# Minibinder designs against a RelE/ParE family toxin

This site on a bacterial type II toxin-antitoxin system toxin of the RelE/ParE family poses a mixed chemical problem. Aromatic and aliphatic side chains lie among acidic ones, so a binder has to cover nonpolar surface while accommodating nearby charge. All structures and outcomes here are computed, with nothing measured in the lab.

Target sequence: MKIMDGQTDVSSLADLGSVAVRLLCSGDFTALATQFGYALAYDRDPAVAIREELALSLSDLGASTLGPPPDQLPSVSYFEPNDTRLFALVEQYIPTDRTGHVLLELIVSSQGADKHVVLEQISAAA

Starting binder sequence: MRKIILRYGDEVFDYSEAEKVEIIEFPGNRRELKALLEEGDYIYLLVVKYTLEDGEPVPHSVEVLVFDKESEDGELLEYRRLKASDAELILEE

Predicted complex (target, then binder):
Amino acid sequence: MKIMDGQTDVSSLADLGSVAVRLLCSGDFTALATQFGYALAYDRDPAVAIREELALSLSDLGASTLGPPPDQLPSVSYFEPNDTRLFALVEQYIPTDRTGHVLLELIVSSQGADKHVVLEQISAAA
Amino acid sequence: MRKIILRYGDEVFDYSEAEKVEIIEFPGNRRELKALLEEGDYIYLLVVKYTLEDGEPVPHSVEVLVFDKESEDGELLEYRRLKASDAELILEE
Repeated sequence: MKIMDGQTDVSSLADLGSVAVRLLCSGDFTALATQFGYALAYDRDPAVAIREELALSLSDLGASTLGPPPDQLPSVSYFEPNDTRLFALVEQYIPTDRTGHVLLELIVSSQGADKHVVLEQISAAA
Repeated sequence: MRKIILRYGDEVFDYSEAEKVEIIEFPGNRRELKALLEEGDYIYLLVVKYTLEDGEPVPHSVEVLVFDKESEDGELLEYRRLKASDAELILEE
């Protein structure tokens, strides 16, 4: 997802994180993949890869389902200036039907004057 | 001598001779290691997200990938997401 220069503040990026979280929680893997892509898809269908990674993450936690989107906004962090073109990280811990959480991460990267937001990872977290 | 070794049960993934190694510092004391090793007809990629706990790397995400060097677009032959709690990362410079 390409974003404009006026969309790189904490509030704007947190809102994008909330969109991604809602799509994941509702099981709309096609919409999530279409809007954000998936960095870990490699040669797989991105929507399938997201679904499989969520299933693995839940299994690692002994959980069956995600809970509702949390009331707390996603956290936003900015990279120090670096050669990797990484600009920002957006994170949200999502409750499950057990005590564990699924972590959703978006990465914001720079390419020239443009910035792009991508679904970086879905993982099991305590 | 550089050591980049991932242990996972009885398996040992040794990337100490990797041709490309990047360690990217993430916000919040997190790091991402990417190590690419070319061997024979294959390209091996190790990706580990980790934190340092008392100077020791603790993996949080571990991926091992194998690509076919001979295919036109570098076909993905194998993708493994390893359970990070069962993995040990050994890094020495």

Each design edits the running best, initially the starting binder. Edited residues are always the binder's, and edits carry forward only where stated.

Design 1. Ile24→Leu alters a strand residue resting against target Thr84. The design ranks far worse. The binder can no longer be placed reliably, and that small contact does not explain so large a loss.

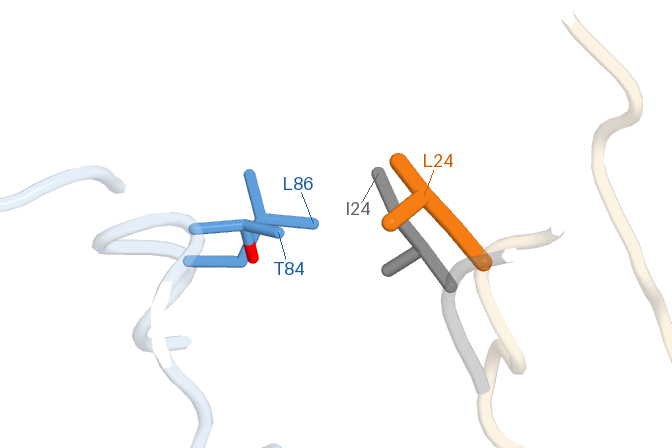
Ile24→Leu near target Thr84 and Leu86, with the old side chain gray, the new one orange and target residues blue. Dashes in these pictures mark polar contacts in a single prediction; the text counts only contacts that most of the models share.

Design 2. Arg30→Asn and Leu76→Lys change loop residues: the arginine forms salt bridges with target Glu91 and Glu105, and the leucine touches target Asp43. The predicted effect is strongly negative. The binding mode becomes uncertain, possibly through lost charge pairing, though either edit could be responsible.

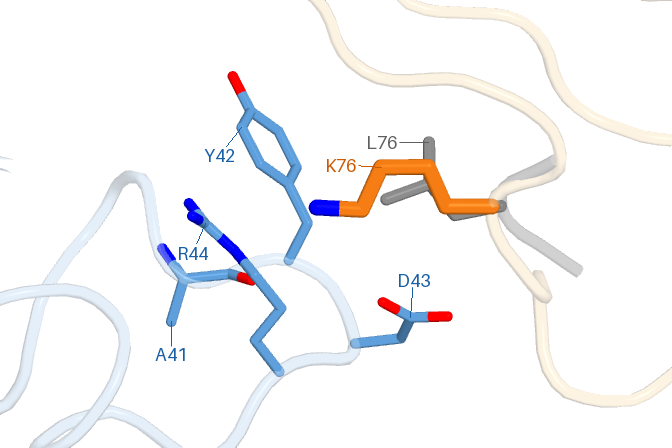
Leu76→Lys, overlaid on the earlier pose, near target Tyr42, Asp43 and Arg44.

Design 3. Lys49→Ala comes with Lys83→Leu. Lys49, on a strand, pairs with target Glu120 and hydrogen-bonds to target Gln121, while loop residue Lys83 grazes target Asp60. This design ranks far worse. No dependable complex emerges; losing the polar contacts of Lys49 is a plausible cause, but is not tested separately.

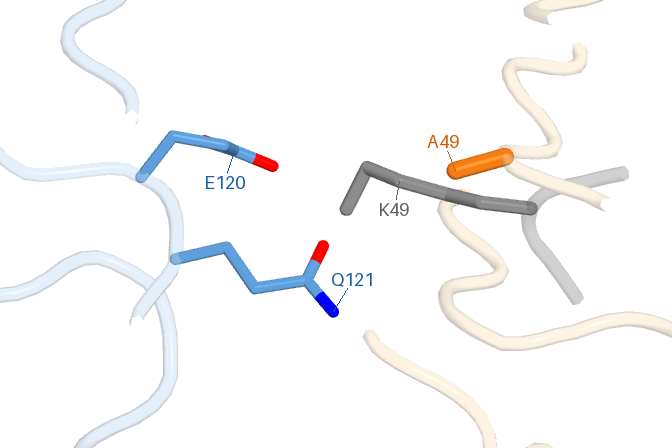
Lys49→Ala beside target Glu120 and Gln121.

Design 4. Tyr79→Trp enlarges a strand residue lying against target Tyr42 and Arg44. The predicted effect is negative. Tryptophan keeps both partners and binder Glu63 gains a hydrogen bond to target Tyr42, so the contacts leave the decline unexplained.

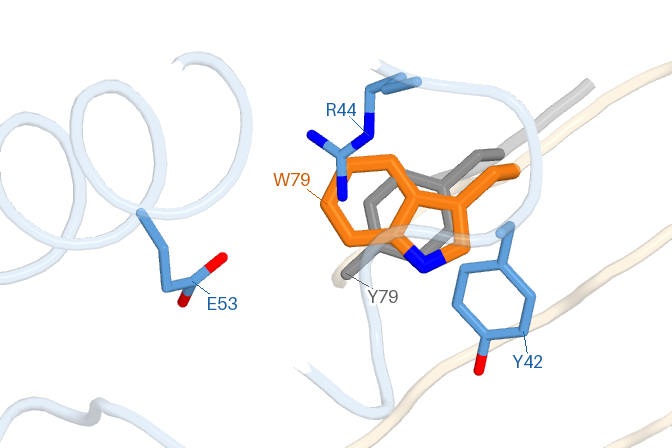
Tyr79→Trp with target Tyr42, Arg44 and Glu53.

Design 5. Glu25→Ile and Phe26→Leu sit where a strand becomes a loop. Glu25 only brushes target Phe79, whereas Phe26 nestles among target Phe79, Leu89 and Ile107. The pair ranks far worse. Its placement is unresolved; leucine may cover this hydrophobic patch less well than a ring, although Ile25 could also contribute.

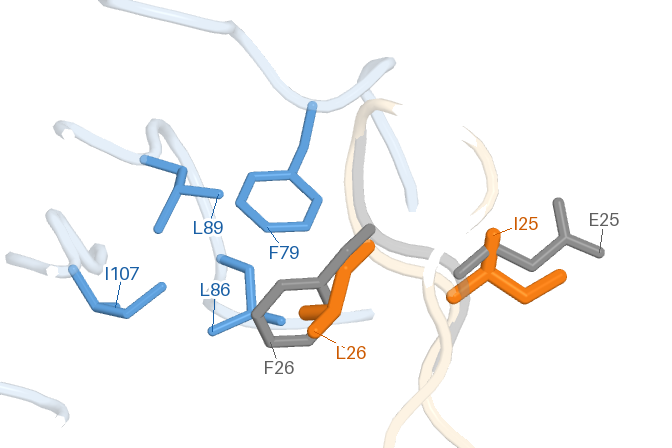
Phe26→Leu and Glu25→Ile near target Phe79, Leu89 and Ile107.

Design 6. Ser61→Pro replaces a strand residue that hydrogen-bonds to target Gln121. The predicted effect is large and negative. The model finds no convincing arrangement, perhaps because proline lacks both the hydroxyl and the backbone NH and tends to distort strands.

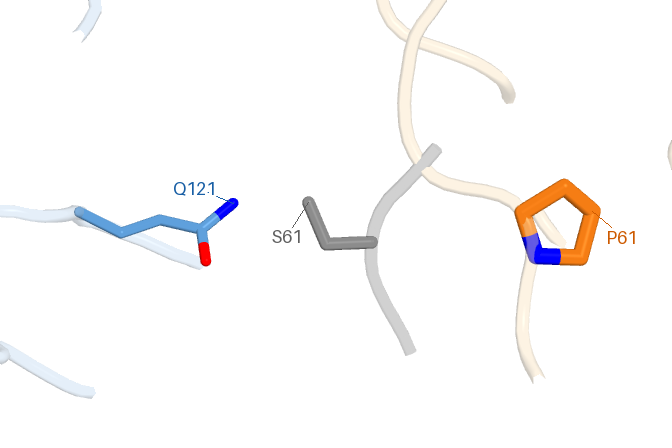
Ser61→Pro, overlaid on the earlier pose, beside target Gln121.

Design 7. Pro27→Asn changes a loop residue touching target Ser77 and Phe79. It ranks far worse. The docking is now uncertain, and proline's rigidity may be what holds this loop against the target.

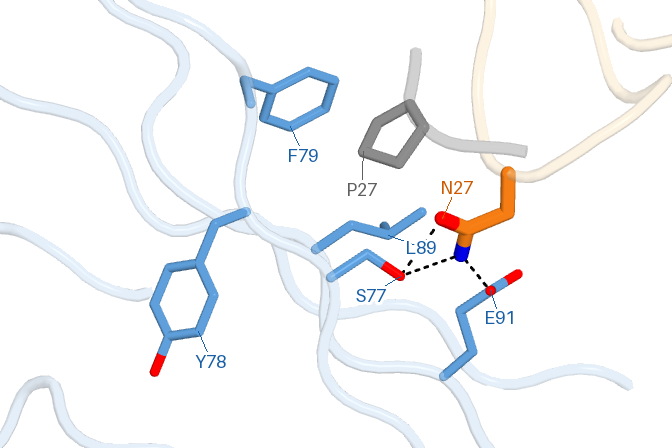
Pro27→Asn near target Ser77, Tyr78 and Phe79.

Design 8. Ile24→Tyr puts a ring at the strand position contacting target Thr84. The result ranks worse. Tyrosine keeps that contact and also reaches target Leu86. Since leucine loses ground here too, the strand may prefer isoleucine's β-branched shape.

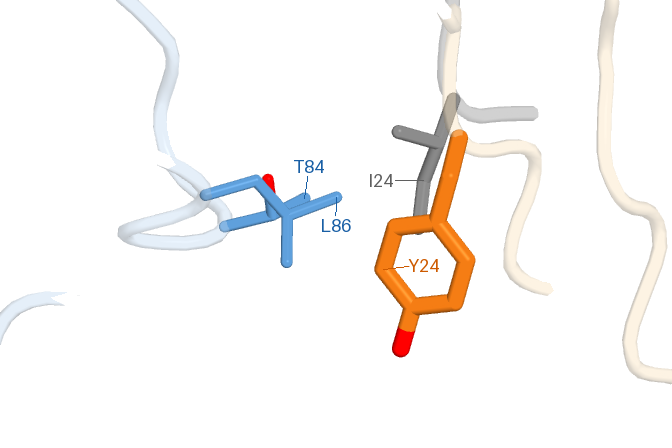
Ile24→Tyr with target Thr84 and Leu86.

Design 9. Glu32→Tyr removes a strand carboxylate close to the like charge of target Glu120. The predicted effect is negative. Tyrosine makes only glancing contact with that glutamate. Relieving repulsion would ordinarily help, and the contacts offer no clear reason for the loss.

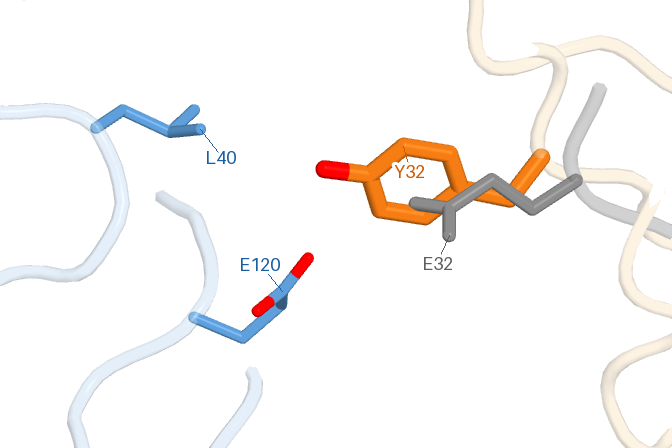
Glu32→Tyr near target Leu40 and Glu120.

Design 10. Phe26→Arg and Leu76→Lys put positive charges in loops, where Phe26 meets target Phe79, Leu89 and Ile107, and Leu76 meets target Asp43. Together they rank far worse. No reliable interface is modelled. Charge probably suits the hydrophobic patch poorly, but Lys76, shared with design 2, is also suspect.

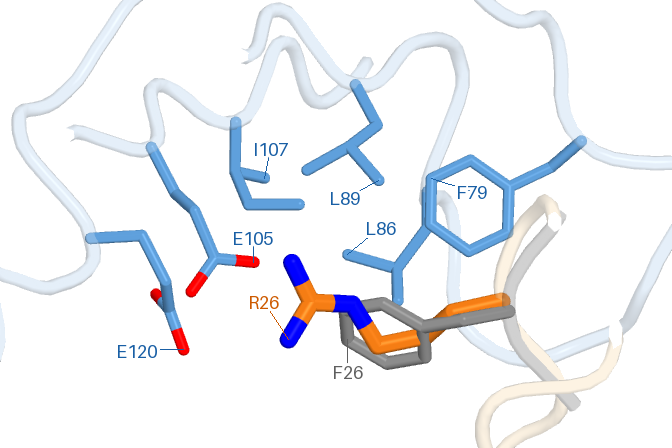
Phe26→Arg, overlaid on the earlier pose, among target Phe79, Leu89, Glu105 and Ile107.

Design 11. Leu65→Phe adds bulk to a strand residue lying against target Tyr42. This ranks worse. The binder's position becomes doubtful, possibly because the ring crowds that tyrosine.

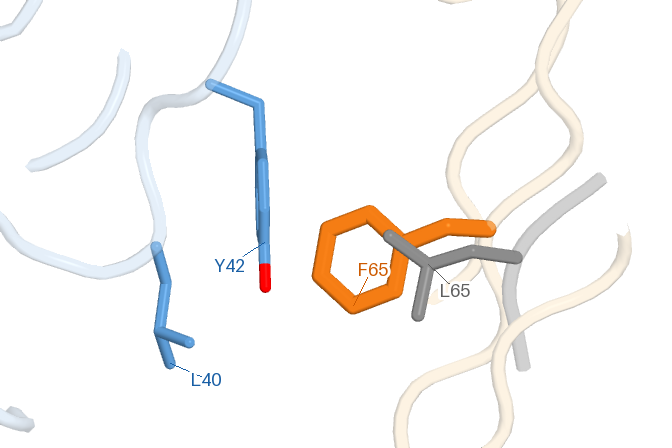
Leu65→Phe beside target Leu40 and Tyr42.

Design 12. Phe26→Tyr adds a hydroxyl to the ring contacting target Phe79, Leu89 and Ile107, while Leu76→Phe enlarges the residue beside target Asp43. The ranking is essentially unchanged. Tyr26 retains target Phe79 and Leu89, Phe76 adds target Tyr42, and binder Lys83 settles against target Asp60. The edits may each be neutral or may cancel, and neither is kept.

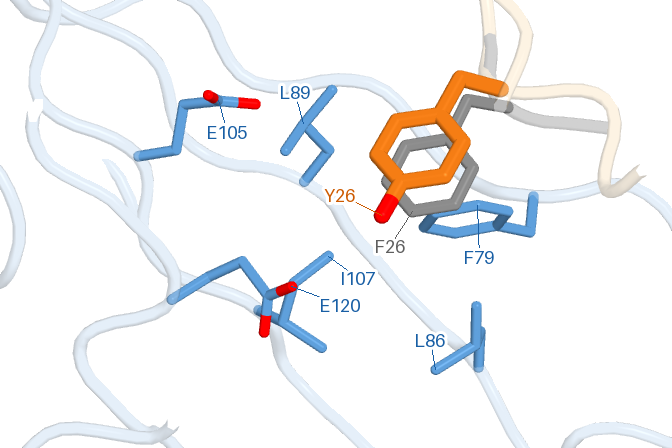
Phe26→Tyr among target Phe79, Leu89, Glu105 and Ile107.

Design 13. Arg30→Tyr replaces the loop residue bridging target Glu91 and Glu105. The predicted effect is strongly negative. With only this edit the complex becomes ill-defined, suggesting that these acids need a positive partner.

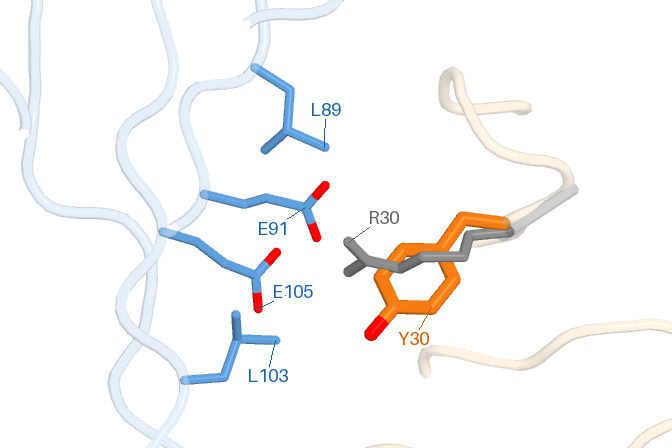
Arg30→Tyr near target Glu91 and Glu105.

Design 14. Tyr79→Lys exchanges the ring against target Tyr42 and Arg44 for a flexible cation. The design ranks far worse. It has no trustworthy placement, and repulsion from the arginine may contribute. Given the tryptophan result, tyrosine's particular size or hydroxyl probably matters too.

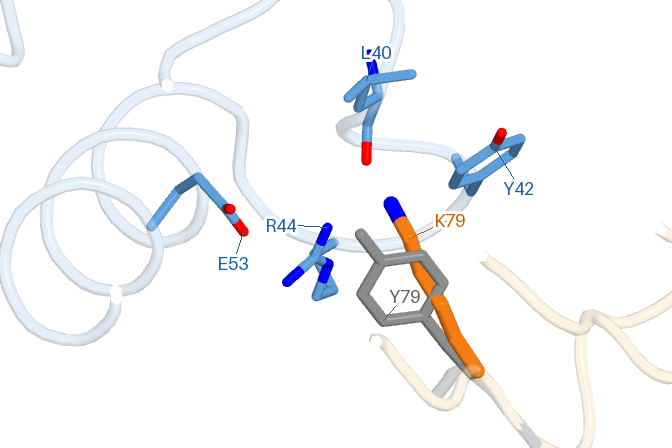
Tyr79→Lys, overlaid on the earlier pose, near target Tyr42, Arg44 and Glu53.

Design 15. Phe26→Ile sets an aliphatic side chain where the ring meets target Phe79, Leu89 and Ile107. A large negative effect is predicted. The model cannot settle on a binding mode, which suggests that hydrophobicity without a ring is insufficient here.

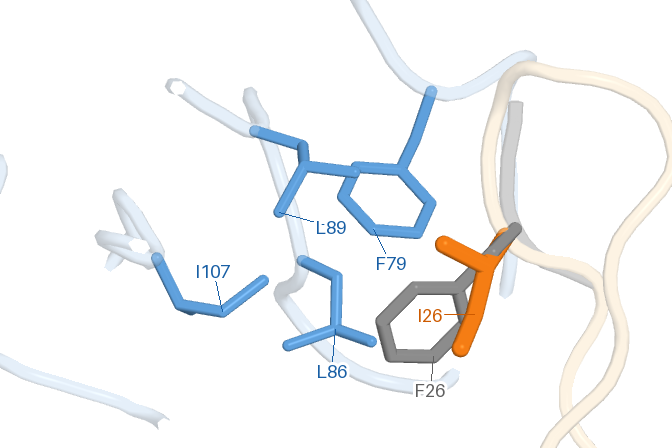
Phe26→Ile with target Phe79, Leu89 and Ile107.

Design 16. Leu65→Asn puts a small amide at the strand position touching target Tyr42. It ranks better and becomes the running best. Asn65 and binder Glu63 both hydrogen-bond to that tyrosine, and binder Leu45 and Leu76 close against it. A compact polar partner may seat the tyrosine better than leucine or phenylalanine does.

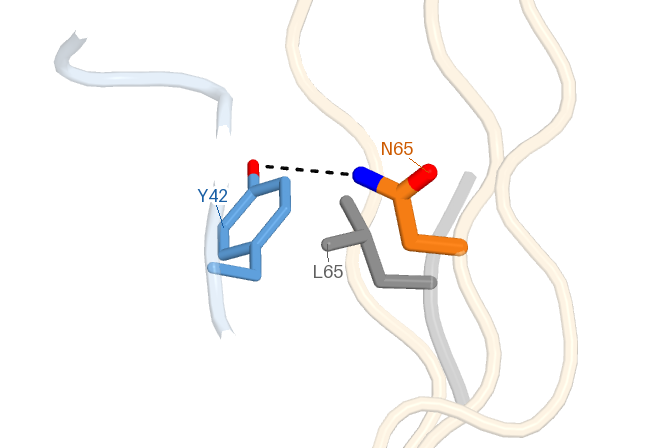
Leu65→Asn beside target Tyr42.

Design 17. Lys49→Arg and Arg81→Glu alter strand residues. In the running best, Lys49 bonds with target Glu120 and Gln121, while Arg81 pairs with Glu53 and Asp60 and touches Leu56 on a target helix. The combination ranks far worse. Its geometry is unreliable; placing glutamate between acids is the likelier cause, though Arg49 cannot be cleared.

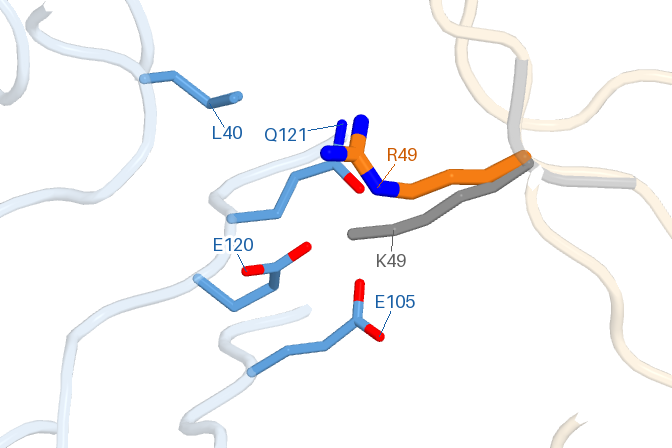
Lys49→Arg, overlaid on the earlier pose, near target Glu105, Glu120 and Gln121.

Design 18. Arg30→Lys shortens the cation paired with target Glu91 and Glu105, and Glu63→Leu replaces a strand residue hydrogen-bonded to target Tyr42. The predicted effect is positive, and both edits join Asn65 in the running best. Lys30 keeps the bridge to target Glu91, Leu63 lies against target Leu40, and binder Leu45 loses contact with target Tyr42. Trading an acid for a nonpolar group beside a leucine may help, but neither edit is isolated.

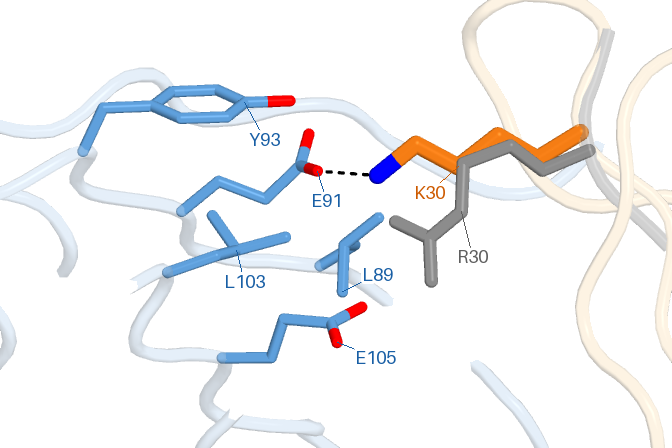
Arg30→Lys near target Glu91, Tyr93 and Glu105.

Design 19. Phe26→Tyr alone changes the loop ring, which now touches target Phe79, Leu86 and Ile107. The design ranks better and the edit is kept. Tyr26 contacts target Phe79 and Leu89, and binder Pro27 gains target Tyr78, so the loop may sit more snugly. The contrast with design 12 could reflect either Phe76 there or the edits adopted since.

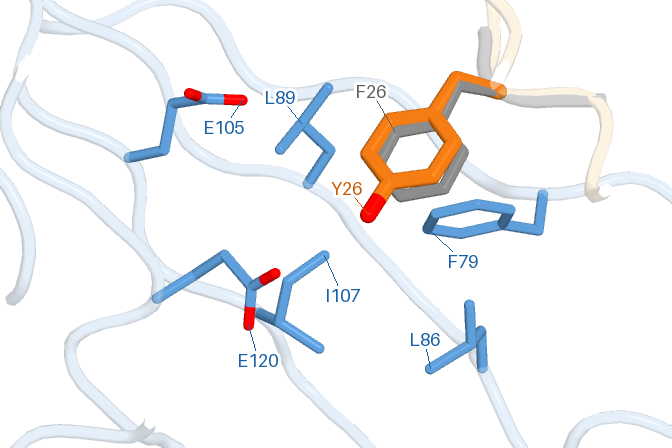
Phe26→Tyr among target Phe79, Leu86, Leu89 and Ile107.

Design 19 is the overall best, carrying Phe26→Tyr, Arg30→Lys, Glu63→Leu and Leu65→Asn. It ranks far better than the starting binder, and its interface is predicted with confidence.

Final binder sequence: MRKIILRYGDEVFDYSEAEKVEIIEYPGNKRELKALLEEGDYIYLLVVKYTLEDGEPVPHSVLVNVFDKESEDGELLEYRRLKASDAELILEE

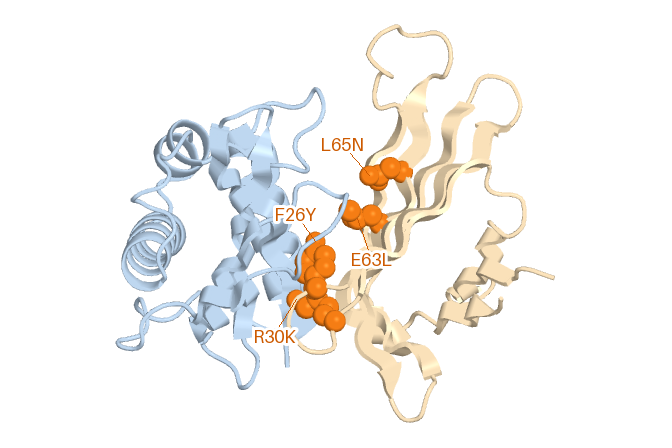
The final complex, with the target pale blue, the binder pale orange and side chains that differ from the start as orange spheres.

Against the target's hydrophobic patch at Phe79 and Leu89, the predictions favor an aromatic ring at binder position 26, tyrosine in the final context, followed by Pro27. Isoleucine is preferred at binder position 24, beside target Thr84. Around target Tyr42, they favor a small hydrogen-bonding residue at binder position 65 and tyrosine at 79. Binder Leu63 appears to suit target Leu40, though it is tested only alongside Lys30.

For the target's acids, the predictions favor positive partners. In the final model, binder Lys30 pairs with target Glu91 and Glu105, binder Lys49 with target Glu105 and Glu120, and binder Arg81 with target Glu53 and Asp60. Support for the latter two positions comes from paired edits. Binder Ser61 and Lys49 also hydrogen-bond to target Gln121.

On the binder, the predictions argue against removing those positive charges, losing the ring at 26 or the proline at 27, and putting proline into the strand at 61. Bulkier rings at 24, 32, 65 and 79 also rank worse, even where they add a contact or remove an apparent repulsion.